The target is a DUF2283 domain-containing protein, represented by this sequence: MKEPYLEVTFRHGQPLAAYLYLPRQQGEKSRKTAKAGQGLIIDFGESGNPIGIEITAPSNVTADDINCVLVKLGLSRISNKELAPLHAA

The starting nanobody (both chains are numbered sequentially): QVQLAESGGGLVQPGGSLRLSCSASGGTFGTFIFGWYRQAPGKQRELVASIFTEVDNPTNYADSVKGRFTISRDNVEKRVYLEMNNLKPEDTAVYYCNALEFPKEYWGQGTQVTVSS

This is the structural model for those sequences.
């Protein structure tokens, strides 16, 4: 997988949680995690690279907040358009 | 209120070493994600290295500094370090300490590093 992919889980029409898939080798699984803040958990794969971000409270984070963490991980920013489903507004 | 202060910059010959220090006051030091950024004349500010919290402290490095630079944190003294070895002229820049107390970012004033013969 070479491009980021945002998966959003809805309950009663509201975003409940989301997962941002980051570029990873096929079949790479999470081996280690680190908290980036309240409601954000970074998954690291076997290679030590970030492979995903768990977003446990979508209403509490902005696209800018997520991109700030991506920069700290050495990754490119993701456009507001690609992150828009996070808030389904 | 979080305040960051950098020190340790200076003039060094190519191949030399420097150790930058950043002291942090205010906030909860253990929850900060720290970064060192640099900005060369005429260029955009770039991340050099980052280190996560005291509990989960993965590190990340820009490709241009991997193997030469090391970020670390001292949770007792509330300091963050950037150990720079085998310095090159292209490492010349103002270096900034950055702390993320999610979701707020804080910046130091910067310290000049000049690599020249």
């Amino acid at each position: 997988m070479k491009e980021p992919y945002l998966e959003v889980t809805f309950r009663h029409g509201q975003p409940l949680a989301a997962y941002l898939y980051l570029p990873r080798q096929q079949g790479e699984k999470s081996r280690k995690t680190a908290k980036a803040g309240q409601g954000l958990i970074i998954d690291f794969g076997e290679s030590g690279n970030p492979i995903g971000i768990e977003i446990t409270a979508p209403s509490n984070v902005t696209a800018d907040d997520i991109n700030c963490v991506l920069v700290k991980l050495g990754l490119s920013r993701i456009s507001n358009k690609e992150l828009a489903p996070l808030h389904a507004a | 209120q979080v305040q960051l202060a950098e020190s340790g910059g200076g003039l060094v010959q190519p191949g030399g070493s420097l150790r930058l220090s950043c002291s942090a006051s205010g906030g909860t030091f253990g929850t900060f994600i720290f970064g060192w950024y640099r900005q060369a004349p005429g260029k955009q500010r770039e991340l050099v290295a980052s280190i996560f919290t005291e509990v989960d402290n993965p590190t990340n490095y820009a490709d241009s500094v991997k193997g030469r630079f090391t970020i670390s944190r001292d949770n007792v003294e509330k300091r963050v370090y950037l150990e720079m070895n085998n310095l090159k002229p292209e490492d010349t820049a103002v270096y900034y300490c950055n702390a993320l107390e999610f979701p707020k970012e804080y910046w130091g004033q910067g310290t000049q590093v000049t690599v020249s013969s």

All structures and binding effects described here are computational predictions, not measurements.

The first variant combined S50→A, F52→I and P58→I in CDR2 with F102→L in CDR3, and probably bound about as well as the starting design. A50 gave up the serine's hydrogen bond to the backbone of target K72, but framework N60 made one instead. I52 kept target L73 and exchanged A34 and A36 for F44. L102 lost target V61 and V69 while gaining Q38 and a backbone hydrogen bond with A36. These trades apparently balanced, and the starting design remained the running best.

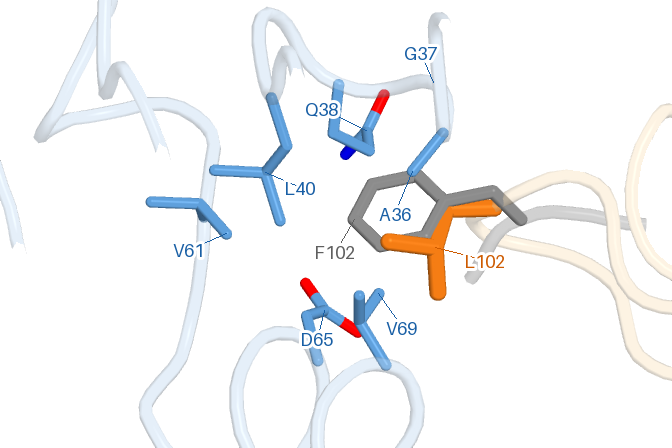
F102→L near target A36, L40 and V61, with the old side chain gray, the new one orange and target residues blue. Throughout, dashed lines are the polar contacts of just the one model drawn; only those that persist from model to model count as bonds in the text.

With S50→G, F52→H, D56→P and L100→F, the predicted advantage went to the running best by a wide margin. The complex could not be modelled reliably, so the new contacts were unknown. The replacements had disturbed both S50 and L100, which touched target K72, and put a polar ring where F52 lay against nonpolar A34, A36 and L73.

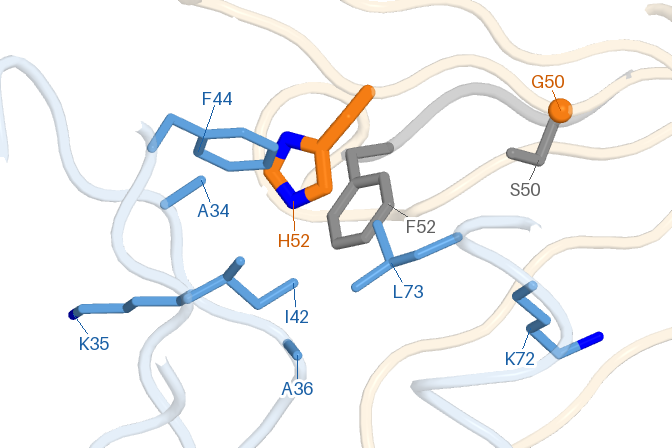
F52→H and S50→G beside target A34, F44, K72 and L73.

Predicted binding after F52→Q, L100→F and F102→Y was much weaker, again without a trustworthy structure. Glutamine removed the CDR2 ring, and tyrosine added a hydroxyl where F102 had met target L40, V61 and V69. Polar groups may have suited these greasy surfaces poorly, though neither change was tested alone.

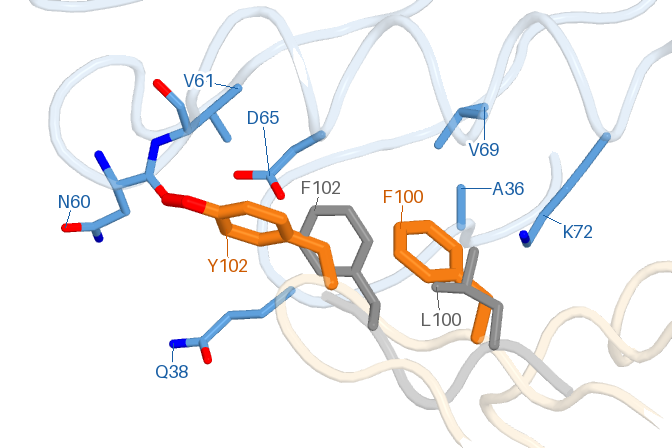
F102→Y and L100→F with target A36, V61, V69 and K72.

Following G30→S in CDR1 and F102→D and P103→L in CDR3, the complex showed improved predicted binding. Position 30 made no lasting contact either way. D102 left the hydrophobic patch and hydrogen-bonded to the backbone of target Q38. L103, replacing a proline that had only grazed target D65, lay against G37, Q38, L40 and D65. The loop seemed to benefit from dividing the work between a polar residue and a nonpolar neighbor. This variant became the running best.

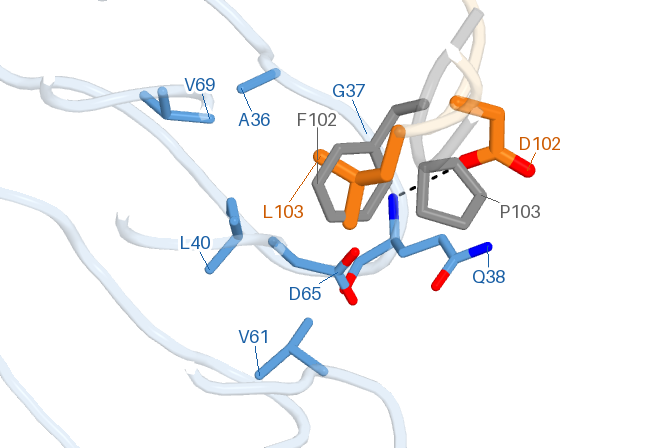
F102→D and P103→L among target G37, Q38, L40 and D65.

Versus that running best, the variant with S50→Y, L103→I and E105→Y was probably a far weaker binder, and its placement was uncertain. It removed the E105 salt bridge to target K72 and put a bulky ring where the small S50 had bonded to that lysine's backbone. Either could have been costly, as could the altered branching at 103.

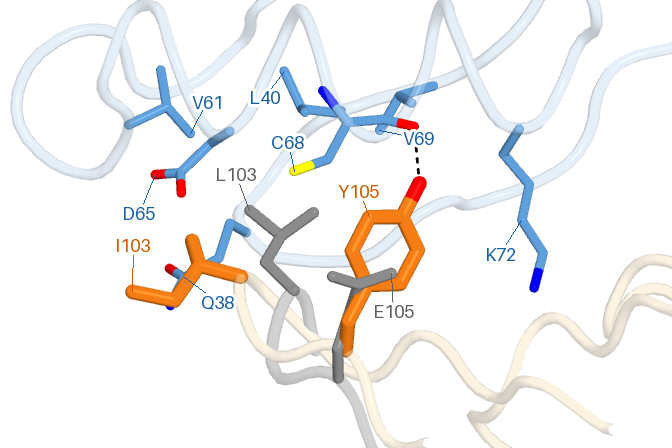
L103→I and E105→Y near target L40, D65, C68 and K72.

I33→Y, T53→V and L103→K likewise left a large predicted advantage with the running best, and gave no dependable model. Binder I33 had fitted against target A36 and K72, where tyrosine may have been too large. A lysine at 103 might in principle have paired with target D65, but it also brought charge toward the hydrophobic L40.

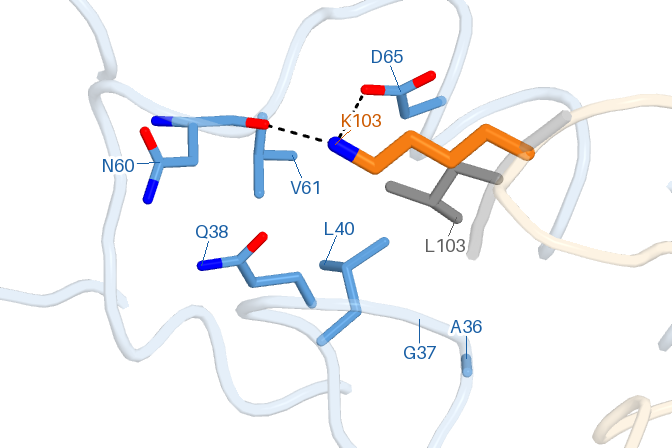
L103→K alongside target Q38, L40, V61 and D65.

After E54→D, L100→F and D102→T, predicted binding was about the same. D54 touched target A34 and bonded to the backbone of K35, whereas the glutamate had only brushed T33. F100 extended from target C68 to D65 and V69, and T102 bonded to the backbones of A36 and Q38. Perhaps offsetting this, L103 lost target G37 and Q38, and F52 lost F44. Phenylalanine at 100 was thus tolerable in this setting, but the running best stood.

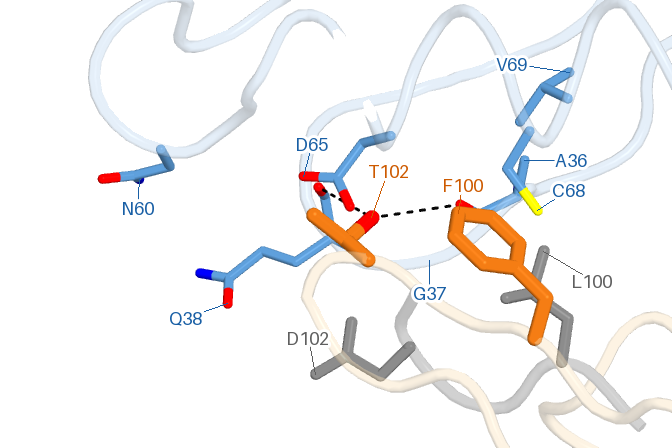
D102→T and L100→F with target A36, Q38, C68 and V69.

Following T53→I, E54→Y, P58→A and L100→F, modelled binding was severely impaired. I53 remained marginal, Y54 reached target K32 and F44, A58 kept F44, and F100 spread over A36, C68, V69 and K72. Both D102 and L103 lost their packing against target Q38, but the contacts did not really explain so large a drop.

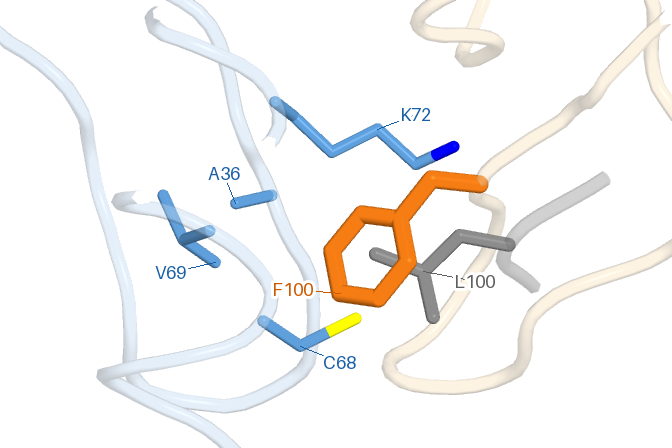
L100→F beside target A36, C68, V69 and K72.

The variant carrying F52→V, P58→N, D102→Y and L103→F was probably much weaker than the running best, and no convincing complex emerged. F52 had by then spanned target A34, I42, F44, K72 and L73, more than a valine could plausibly cover. Asparagine also put a polar group where P58 had met target F44, and tyrosine displaced the aspartate bonded to Q38.

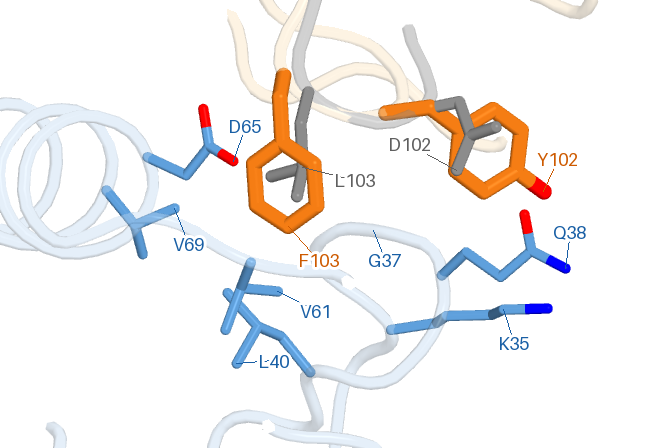
L103→F and D102→Y near target Q38, L40, V61 and V69.

For E54→D, L103→F and E105→V, the predicted advantage lay with the running best. D54 again bonded to the backbone of target K35, and F103 added A36 and V61 to the leucine's contacts. However, V105 could not form the salt bridge to target K72, and framework Y37 lost its hydrogen bond to that lysine too. Depriving K72 of these partners probably outweighed the extra packing.

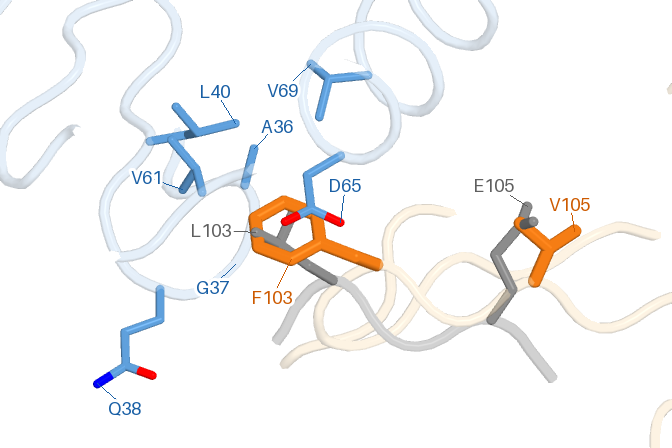
L103→F and E105→V, shown with target A36, L40, V61 and D65.

Binding after F34→M, N57→G and L103→F was predicted to be stronger. Binder M34 made no persistent target contact and G57 merely grazed target K32, although neighboring P58 regained A34. F103 kept the leucine's partners and added target A36, V61 and V69, largely reoccupying the patch once held by F102. With E105 intact, the ring was the likeliest source of the gain, though it was not isolated. This variant took over as the running best.

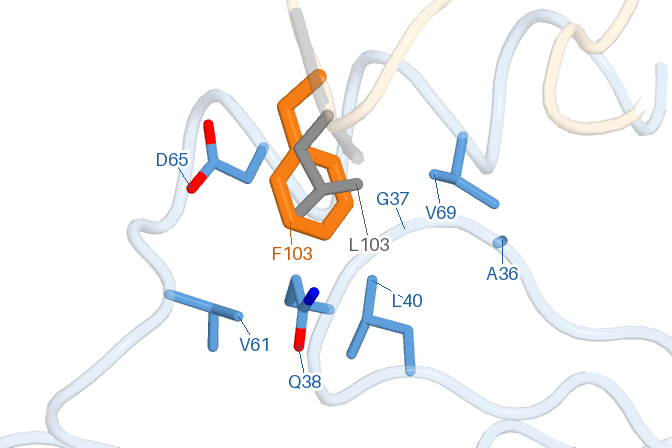
L103→F amid target A36, L40, V61, D65 and V69.

With D56→Y, G57→M, P58→T and F103→A, the complex showed greatly impaired predicted binding and could not be placed with confidence. A methyl group could hardly fill the space between target L40, V61 and V69. The variant also rewrote the CDR2 stretch that had met target K32, A34 and F44, so the loss may have had several causes.

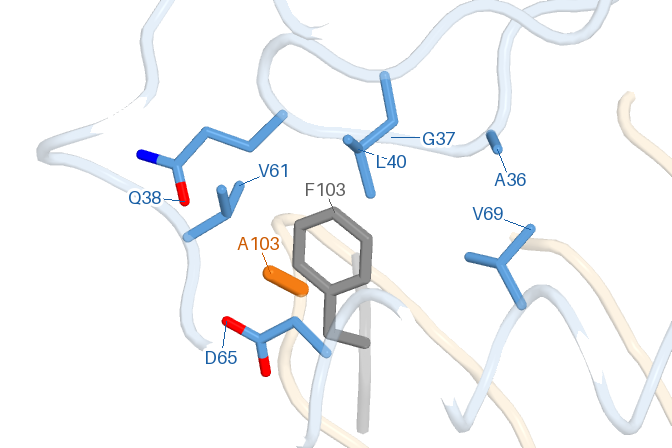
F103→A opposite target L40, V61 and V69.

Against the running best, the F52→Y, D56→Y, P58→Y and D102→N variant was probably far weaker. N102 preserved the bond to the backbone of target Q38, which directed suspicion toward CDR2. There Y52 lost target I42 and F44, Y56 touched K32 without the earlier backbone hydrogen bond, and Y58 traded K32 and A34 for P50 and L73. Binder I33 also lost target A36. The added bulk may have shifted the loop on the target's strands.

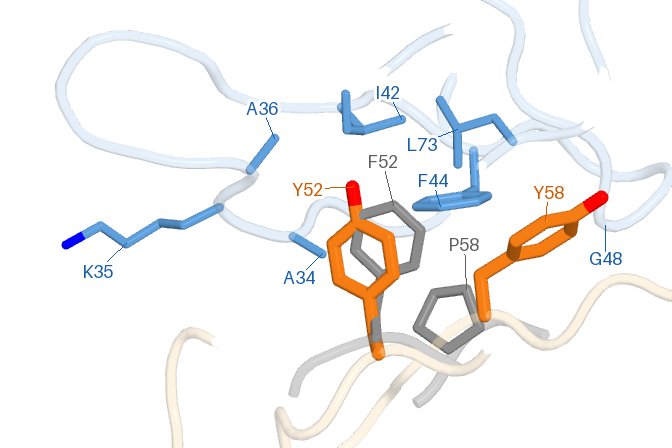
F52→Y and P58→Y near target A34, I42, F44 and L73.

D56→Q, P58→Y, L100→E and D102→H also left the predicted advantage with the running best. E100 formed a salt bridge with target K72 and Y58 bonded to the backbone of L73. In exchange, position 100 lost target C68, Q56 and H102 lost the hydrogen bonds to K32 and Q38, and framework Y37 and L47 let go of K72. Giving the lysine another acid apparently did not repay those losses.

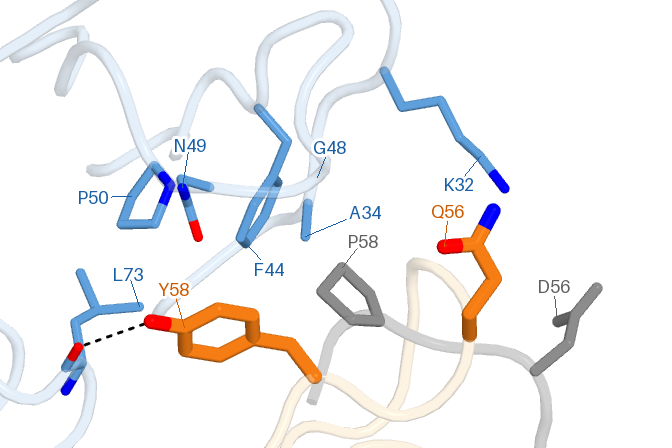
P58→Y and D56→Q with target K32, F44, P50 and L73.

After S30→G, T31→E and F32→M in CDR1 and V55→E in CDR2, predicted binding was stronger. None of these positions held a steady target contact before or after, and binder N60 actually lost target L73, so the contacts did not explain the gain. Loop conformation or the added negative charge might have mattered. This variant became the running best.

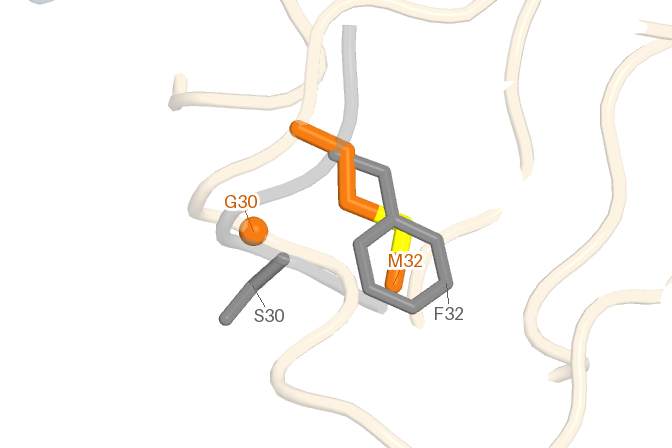
F32→M and S30→G, with no target residue near enough to be drawn.

Following S50→E, D56→E, N98→V and F103→W, predicted binding fell steeply, and no reliable arrangement was found. Valine could not reproduce the N98 hydrogen bond to target K72, and glutamate was a poor substitute for the S50 hydroxyl at that lysine's backbone. Tryptophan may also have overfilled the space around target L40 and V61.

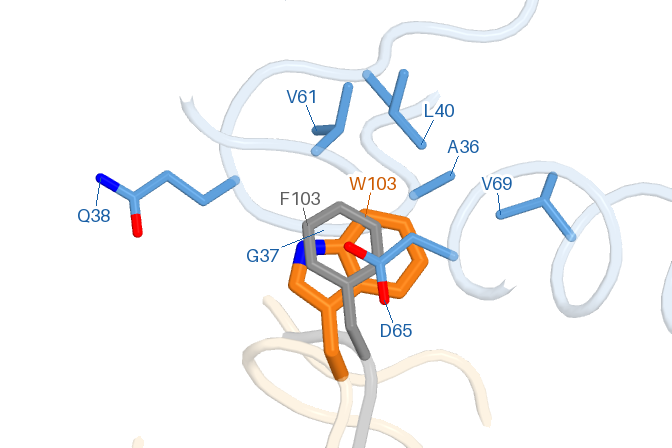
F103→W beside target L40, V61, D65 and V69.

The overall best was therefore the variant that introduced S30→G, T31→E, F32→M and V55→E. It carried forward F34→M, N57→G, F102→D and the phenylalanine that reached position 103 by way of leucine, while position 30 had returned to glycine. It had a confidently modelled interface and was predicted to bind far better than the starting design.

Its sequence was: QVQLAESGGGLVQPGGSLRLSCSASGGTFGEMIMGWYRQAPGKQRELVASIFTEEDGPTNYADSVKGRFTISRDNVEKRVYLEMNNLKPEDTAVYYCNALEDFKEYWGQGTQVTVSS

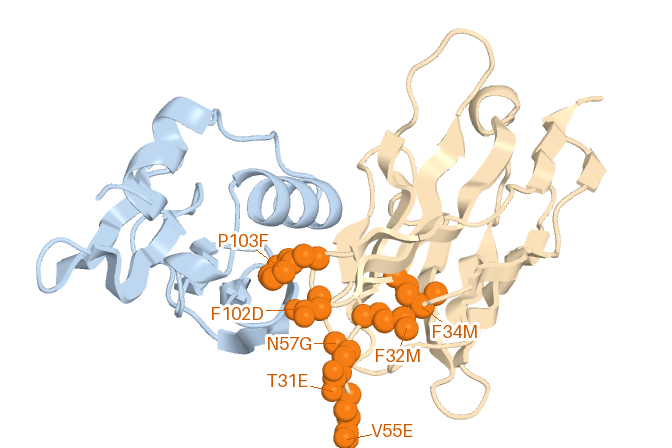
The whole final complex, with the target pale blue, the binder pale orange and side chains that differ from the start as orange spheres.

The predictions favored, first, a well-enclosed target K72. Binder E105 supplied the salt bridge, Y37 and N98 supplied hydrogen bonds, the small S50 bonded to its backbone, and I33, L47 and L100 provided nonpolar walls. Every variant that replaced E105 or N98, or enlarged S50, fared worse.

They also favored a phenylalanine on each of two hydrophobic patches. Binder F103 covered target L40, V61 and V69, beside D102, a small polar residue bonded to the backbone of Q38. Binder F52 covered target A34, I42, F44 and L73, supported by the compact P58 and by hydrogen bonds from E54 and D56 to the backbones of target K35 and K32. Isoleucines at 52 and 58 were tolerated in one combination.

The changes to avoid, judging from variants that always mixed several replacements, were polar or much smaller side chains at 52, alanine, lysine or tryptophan at 103, tyrosine at 58 or 102, and extra contacts gained at the expense of the network around target K72.